The target is a DUF721 domain-containing protein from Bacteroidota. Its binding site is mostly helical, combining a stretch of accessible backbone with a hydrophobic patch and several charged side chains. The binder is a nanobody (VHH).

Target sequence: MAQFKRSNEQSMGEALSQWLDRYRLRQGTDNSRVLQAWDEIMGPSVARQTSRKKVENGILVIQLDSAVVRKELLMMKGKIVSSINEHVGRNAIKDVQIF

Starting nanobody: DVQLVESGGGLVQPGGSLRLSCVASGFTFSHYAMGWVRQAPGKGLEWVSEIAAFGSPLYADSVKGRFAISRDNAKNTLYLQMNRLKPEDTAVYYCARGEAKNGEYAYAGQGTQVTVSS

Predicted starting complex, target first:
């Protein structure tokens, strides 16, 4: 019988487990939000030229198909980092690396 | 609700100029790339220009050097300055917001008609 009963009190183990689950979800949500922000901030043309994107150790790693676009964006890394973090609402990345 | 309201179209002669405006609401304008797409009579949508959230523009080859996209994030407004207009620029112009999925633009307004004719 699958009854879901809400307790008025949580055990110490349940509270810790819920905190860990929210922490893990928030970390994954931040990375997903960073990858989504890249597409939304840059627009369809740059997003289409982005062959690989990932977040690793607080660094957004981007691979672009166009050498011309890559060179232009390398000159703007500071604006990219600021714009992504503002989009996410916190300092989700500290740098962007464009290859 | 996302709202995009285009204005500034009209009838002009070849070589003329127009400035289109798009007022946006229902989302954080400064977080999104914005763009202009157009639809000529009997044709599909054509990408015209886009501008990154921080202001870096890109243009279709057919309008490069003649059109200038800009944005005022404080006013939630996107602009398209169109100079040296040609009959082939005749279209309904739509303001569009960048979408996270597949790098596509979403449009929602009625557009503004630009007609370039002698």
């Amino acid at each position: 019988m699958a009854q879901f009963k809400r307790s008025n009190e949580q055990s110490m183990g349940e509270a810790l487990s819920q905190w860990l689950d929210r922490y893990r979800l928030r970390q994954g949500t931040d990375n997903s939000r960073v990858l989504q922000a890249w597409d939304e901030i840059m627009g369809p043309s740059v997003a289409r030229q982005t062959s690989r994107k990932k977040v690793e150790n607080g660094i957004l790693v981007i691979q672009l198909d166009s050498a011309v676009v890559r060179k232009e964006l390398l000159m703007m890394k500071g604006k990219i980092v600021s714009s992504i973090n503002e989009h996410v609402g916190r300092n989700a990345i500290k740098d962007v690396q464009i290859f | 609700d996302v709202q995009l309201v285009e204005s500034g179209g009209g009838l002009v002669q070849p070589g003329g100029s127009l400035r289109l405006s798009c007022v946006a609401s229902g989302f954080t304008f400064s977080h999104y790339a914005m763009g202009w797409v157009r639809q000529a009579p009997g044709k599909g949508l054509e990408w015209v220009s886009e501008i990154a959230a921080f202001g870096s523009p890109l243009y279709a080859d057919s309008v490069k050097g003649r059109f200038a996209i800009s944005r005022d994030n404080a006013k939630n407004t996107l602009y398209l300055q169109m100079n040296r207009l040609k009959p082939e620029d005749t279209a309904v112009y739509y303001c569009a917001r960048g979408e996270a999925k597949n790098g596509e633009y979403a449009y929602a307004g009625q557009g503004t008609q630009v007609t370039v004719s002698s």

All structures and outcomes here are computed predictions, and none has been tested by experiment. Residues are numbered sequentially along each chain, not by an antibody scheme.

At the start, the nanobody's Ala33 and Ala53 form backbone-to-backbone hydrogen bonds with target Glu40 and Ile41, respectively. Its Glu50 hydrogen-bonds to target Ser45, and its Phe54 lies against a patch including target Ile41, Met42, Met76 and Ile80. Each variant makes replacements in the best nanobody so far, called the baseline, and is compared with it.

Replacing alanine 33 with leucine makes the modelled interaction much weaker, and no reliable bound arrangement emerges. The backbone bond to target Glu40 holds this position close to the surface, probably too close for a branched side chain.

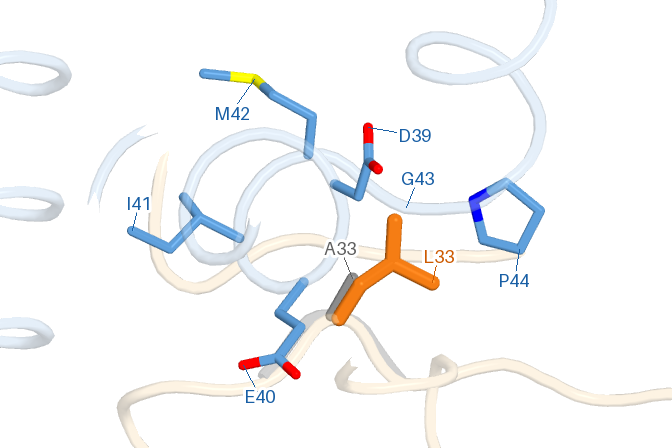
Alanine 33 (gray) to leucine (orange), overlaid on the baseline pose beside target Asp39 through Pro44 (blue). These views use one predicted model apiece and draw its polar contacts as dashes; the text goes by what most predictions agree on, which may be fewer bonds.

With histidine 31 to arginine and alanine 100 to serine, predicted affinity is lower. Both keep their partners, target His87 for position 31 and target Gln36 and Glu40 for position 100. Binder Trp47 gains contact with target Ser45, but binder Glu99 now sits near target Glu40, where like charges may repel.

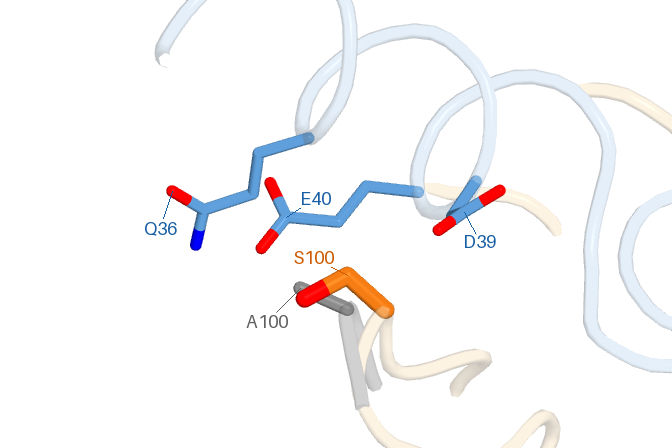
Alanine 100 to serine, with target Gln36, Asp39 and Glu40.

Combining alanine 33 to asparagine with alanine 100 to tyrosine is predicted to destabilize the complex greatly. Both alanines sit against target Glu40, and with larger residues the nanobody has no dependable placement. Crowding at either position could be responsible.

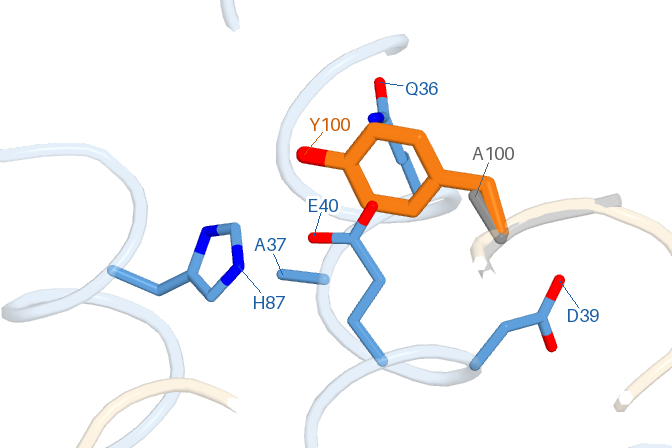
Alanine 100 to tyrosine, overlaid on the baseline pose near target Gln36, Glu40 and His87.

Histidine 31 to arginine, alanine 52 to lysine, proline 57 to lysine and alanine 100 to leucine together give far lower predicted affinity. The binding mode becomes uncertain. Ala52 lies just beside target Ile41 and Met42, a plausibly poor place for a long, charged side chain, though its effect is not isolated.

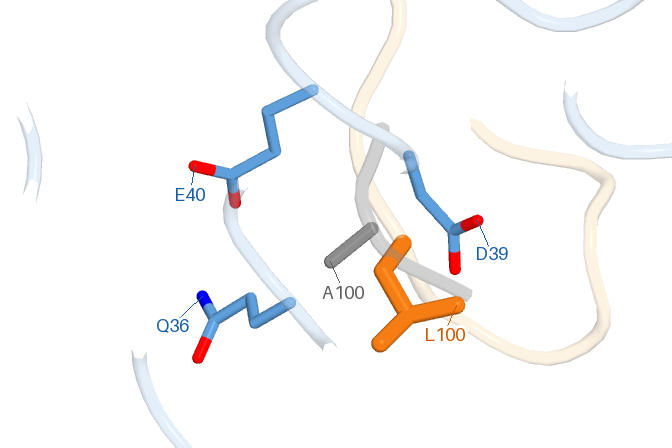
Alanine 100 to leucine, overlaid on the baseline pose near target Gln36, Asp39 and Glu40.

When the third binding loop takes glutamate 99 to tyrosine, alanine 100 to tyrosine, glycine 103 to isoleucine and tyrosine 105 to methionine, the modelled interaction gets weaker. The nanobody shifts, leaving Tyr100 and Ile103 without lasting partners. Tyr105 rests on target Pro44 in the baseline, whereas Met105 only grazes target Ser17. Aromatic rings pack well on proline, so this loss may contribute.

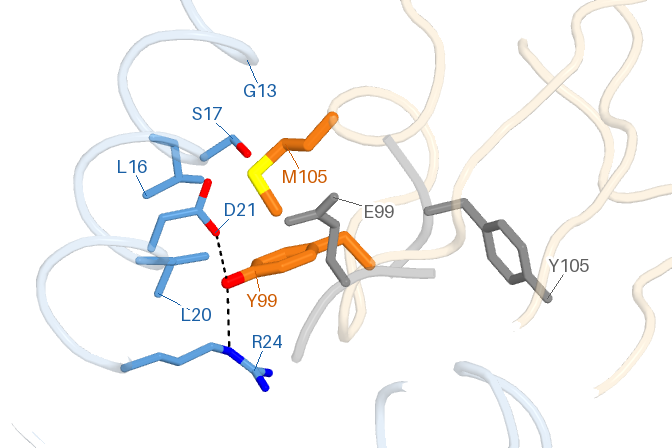
Tyrosine 105 to methionine and glutamate 99 to tyrosine, with the baseline overlaid on the new pose near target Leu16, Ser17 and Leu20.

On its own, histidine 31 to arginine lowers predicted affinity. Arginine keeps the contact with target His87 and adds a hydrogen bond from its own backbone, so the contacts do not explain the decline.

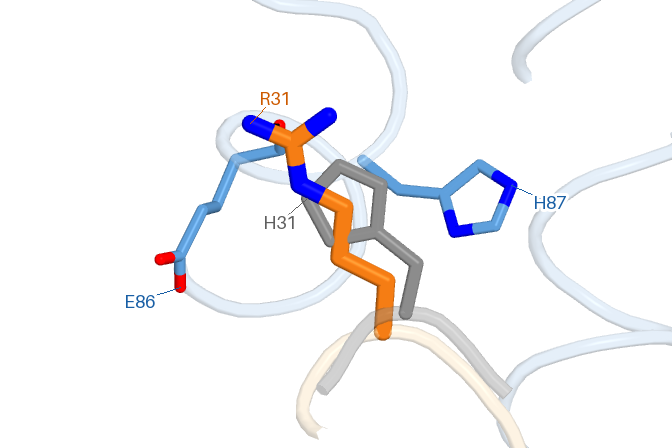
Histidine 31 to arginine, with target Glu86 and His87.

Alanine 33 to valine with alanine 52 to tyrosine weakens the modelled interaction sharply. No convincing complex results. Both replacements add bulk where the nanobody approaches target Glu40 through Met42, again suggesting a shortage of room.

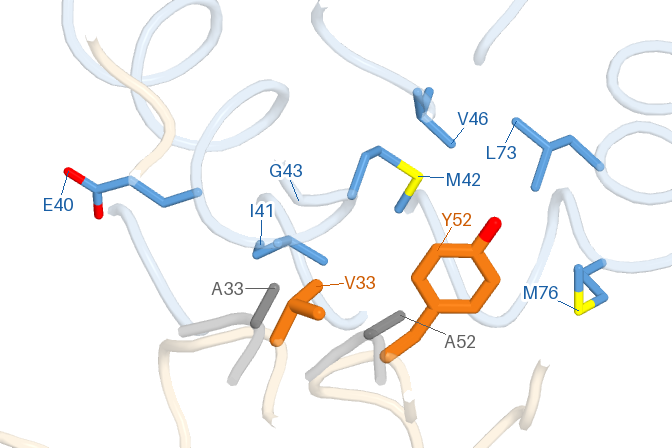
Alanine 33 to valine and alanine 52 to tyrosine, with target Glu40 through Gly43 and Val46.

A variant carrying histidine 31 to arginine, alanine 53 to serine, alanine 100 to glutamine and glutamate 104 to glycine has much lower predicted affinity. Its placement is unresolved. Arg31 is already unfavorable alone, and a hydroxyl at position 53 may disturb the close fit against target Ile41, but the causes cannot be separated.

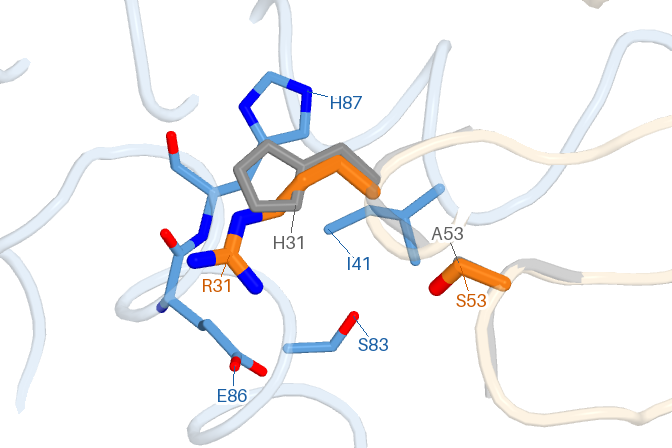
Histidine 31 to arginine and alanine 53 to serine, overlaid on the baseline pose near target Ile41 and His87.

Changing glutamate 104 to arginine leaves predicted affinity about the same. Either residue only brushes target Pro44, which may be why reversing the charge matters so little. The starting nanobody remains the baseline.

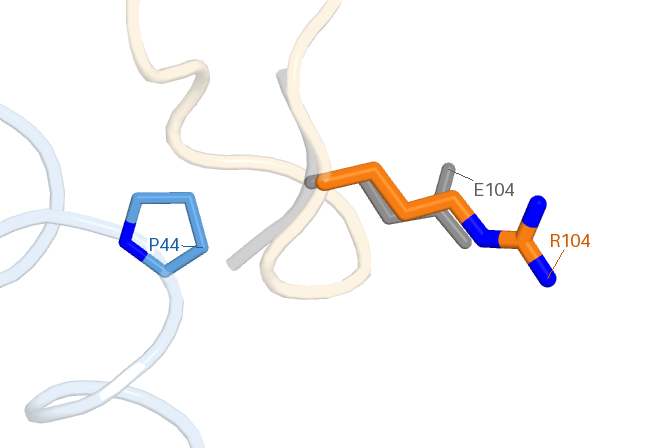
Glutamate 104 to arginine, with target Pro44.

The pairing of glycine 103 to lysine and glutamate 104 to serine is predicted to stabilize the complex, and becomes the baseline. Where glycine hardly reaches the target, Lys103 lies along target Ala47 and Arg48, and its backbone hydrogen-bonds to that arginine. These gains apparently outweigh the like charges brought together, Lys103 near target Lys53 and binder Glu99 near target Glu40. Ser104 stays peripheral, although neither replacement is tested alone.

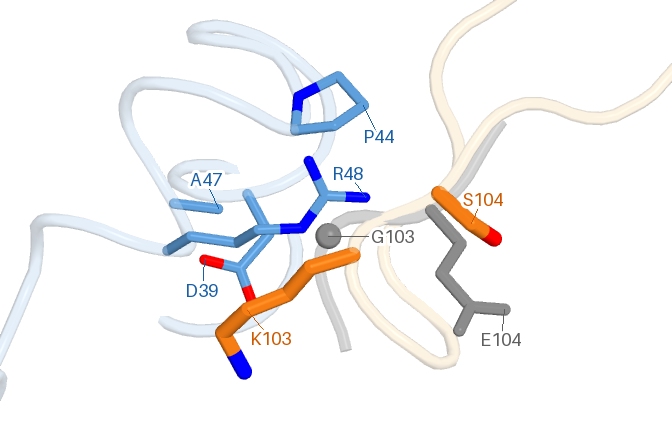
Glycine 103 to lysine and glutamate 104 to serine, with target Asp39, Pro44, Ala47 and Arg48.

The modelled interaction gets weaker with histidine 31 to threonine. Threonine retains the packing and backbone bond to target His87, adds another hydrogen bond to it and reaches target Glu86. Despite further small gains nearby, binder Ser56 loses contact with target Met76. That loss may matter, but the contacts offer no clear explanation.

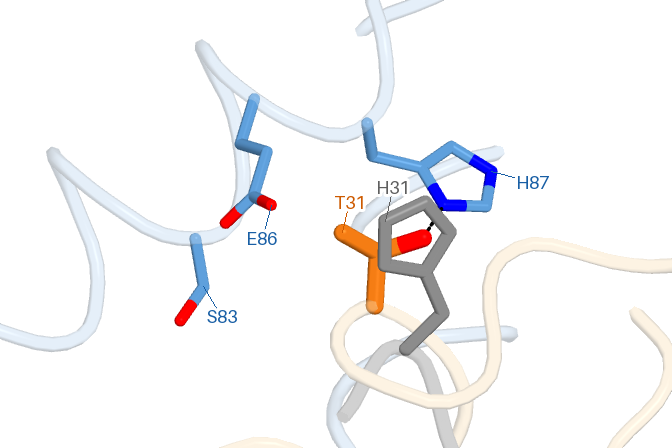
Histidine 31 to threonine, with target Ser83, Glu86 and His87.

Predicted affinity is higher with alanine 33 to glycine, which joins the baseline. The backbone here now bonds to that of target Ile41 as well as Glu40. Binder Glu50 gains a hydrogen bond to the backbone of target Val46, and Phe54 reaches target Leu73, though His31 loses its bond to target His87. Removing the methyl group seems to let the chains settle closer, consistent with the poor showing of every variant that enlarges this residue.

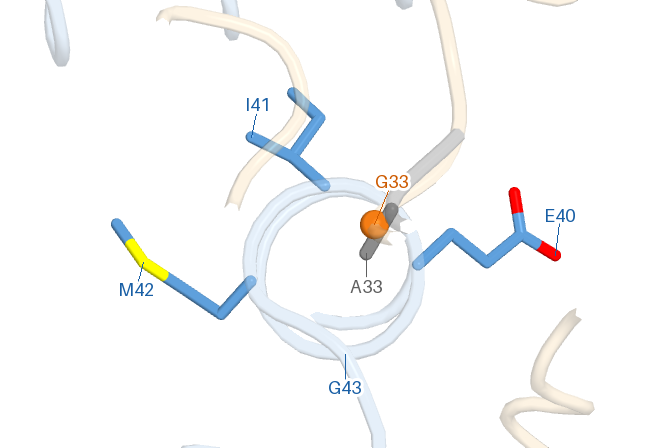
Alanine 33 to glycine, with target Glu40 through Gly43.

Together, phenylalanine 54 to tryptophan, proline 57 to leucine, lysine 103 to glutamate and serine 104 to threonine are predicted to destabilize the complex severely. No trustworthy arrangement remains. Tryptophan may overfill the patch around target Met42 and Met76, and glutamate may not reproduce lysine's fit on target Ala47 and Arg48; neither effect is isolated.

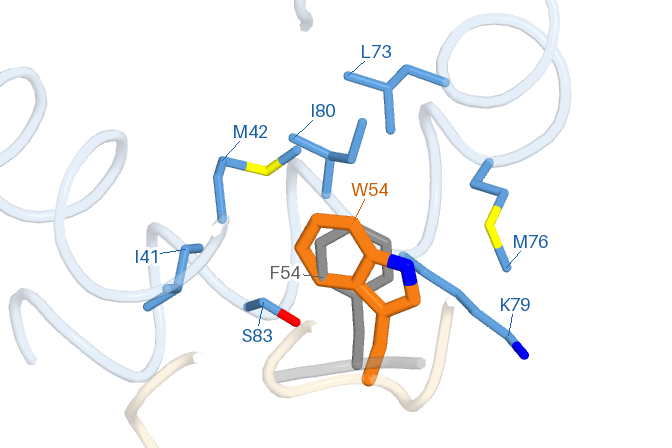
Phenylalanine 54 to tryptophan, with target Ile41, Met42, Leu73, Met76, Lys79 and Ile80.

Lysine 103 to aspartate alone makes the modelled interaction far weaker. The backbone bond and packing with target Arg48 survive, but contact with target Ala47 disappears, as does the bond from binder Glu50 to target Val46. An acid might seem well suited beside target Arg48 and Lys53, yet lysine's long hydrocarbon stem appears more useful. Repulsion from nearby target Asp39 could also contribute.

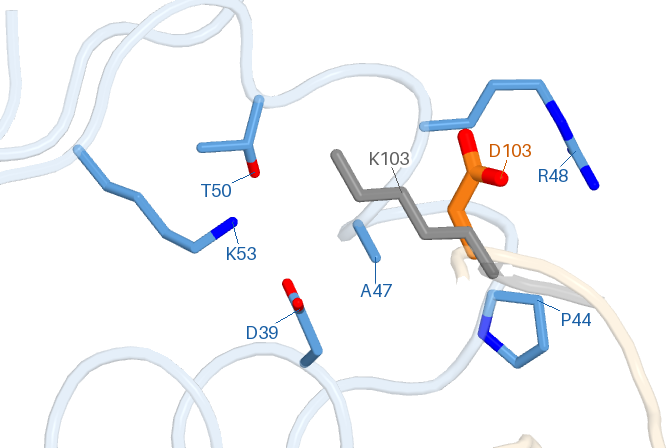
Lysine 103 to aspartate, with target Asp39, Ala47, Arg48 and Lys53.

With histidine 31 to serine, serine 56 to phenylalanine, serine 104 to glutamate and alanine 106 to lysine, the modelled interaction gets stronger, and all four enter the baseline. Ser56 touches only target Met76, whereas Phe56 also covers target Val46, Val69, Glu72 and Leu73. Ser31 and Glu104 merely skim the surface, Lys106 has no consistent partner, and the backbone of binder Asn102 gains a bond to target Arg48. Burying more nonpolar surface is a plausible explanation, though Phe56 is not tested alone.

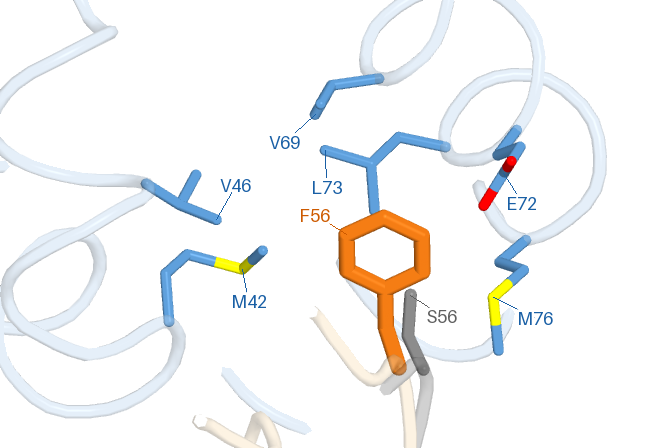
Serine 56 to phenylalanine, with target Val46, Val69, Glu72, Leu73 and Met76.

Predicted affinity falls steeply for phenylalanine 56 to asparagine with leucine 58 to tyrosine. The smaller, polar Asn56 keeps only target Met76, and binder Glu50 loses its bond to the side chain of target Ser45. Tyr58 adds target Val69 to its contact with Val46, and binder Lys103 forms a salt bridge with target Asp39, but these apparently cannot repay the losses.

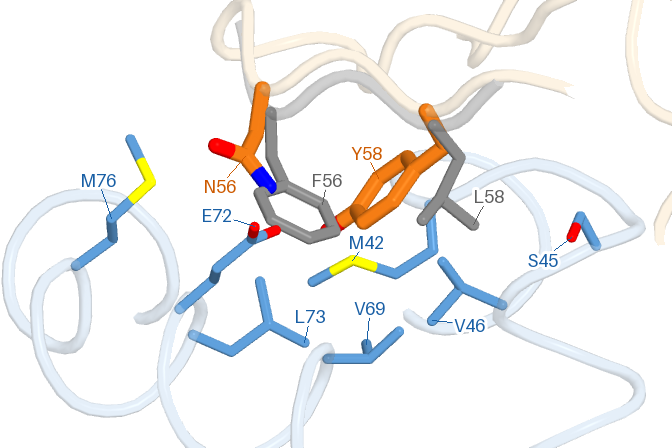
Phenylalanine 56 to asparagine and leucine 58 to tyrosine, with target Ser45, Val46, Val69, Leu73 and Met76.

Serine 31 to tryptophan, glycine 33 to valine, alanine 52 to leucine and phenylalanine 56 to tryptophan are jointly predicted to destabilize the complex greatly. The nanobody can no longer be placed with confidence. All four add bulk, and crowding seems especially likely where Gly33 meets the target backbone and Ala52 meets target Met42.

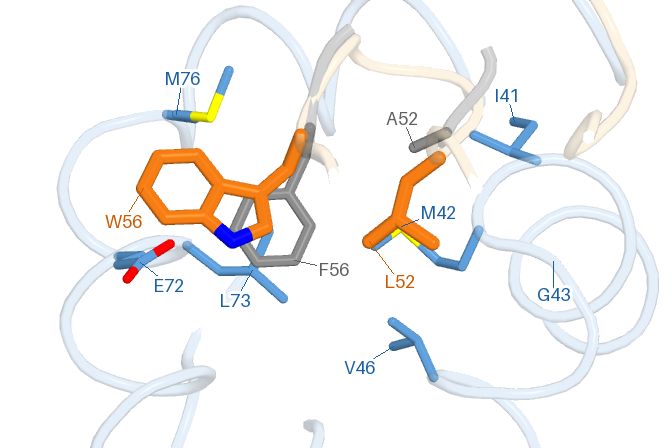
Phenylalanine 56 to tryptophan and alanine 52 to leucine, overlaid on the baseline pose near target Met42, Val46, Leu73 and Met76.

The best design carries Ser31, Gly33, Phe56, Lys103 and Lys106, with position 104 back at its original glutamate. Its predicted affinity is far higher than that of the starting nanobody, and its interface is modelled with confidence.

Final nanobody: DVQLVESGGGLVQPGGSLRLSCVASGFTFSSYGMGWVRQAPGKGLEWVSEIAAFGFPLYADSVKGRFAISRDNAKNTLYLQMNRLKPEDTAVYYCARGEAKNKEYKYAGQGTQVTVSS

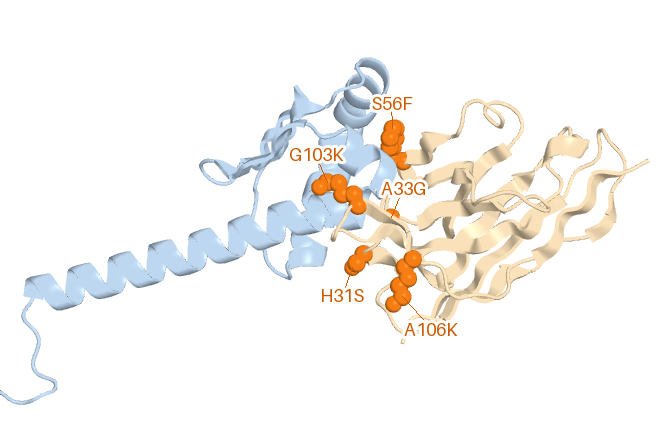
The final complex, with the target pale blue, the nanobody pale orange and side chains that differ from the start as orange spheres.

The predictions favor a binder that lays its backbone against target Glu40 and Ile41, using glycine at position 33 and small residues such as alanine at 52 and 53. Beside this close approach, phenylalanines at 54 and 56 cover the hydrophobic surface around target Met42, Val46, Leu73 and Met76. Binder Glu50 supplies hydrogen bonds to target Ser45 and Val46, Tyr105 rests on target Pro44, and Lys103 extends along target Ala47 and Arg48, while position 104 tolerates either charge. The predictions disfavor an acid at 103 and arginine or threonine at 31. Bulk at 33 is also best avoided, as are, on the evidence of combined replacements only, larger residues at 52 and 100, tryptophan at 54 or 56, and a small polar residue at 56.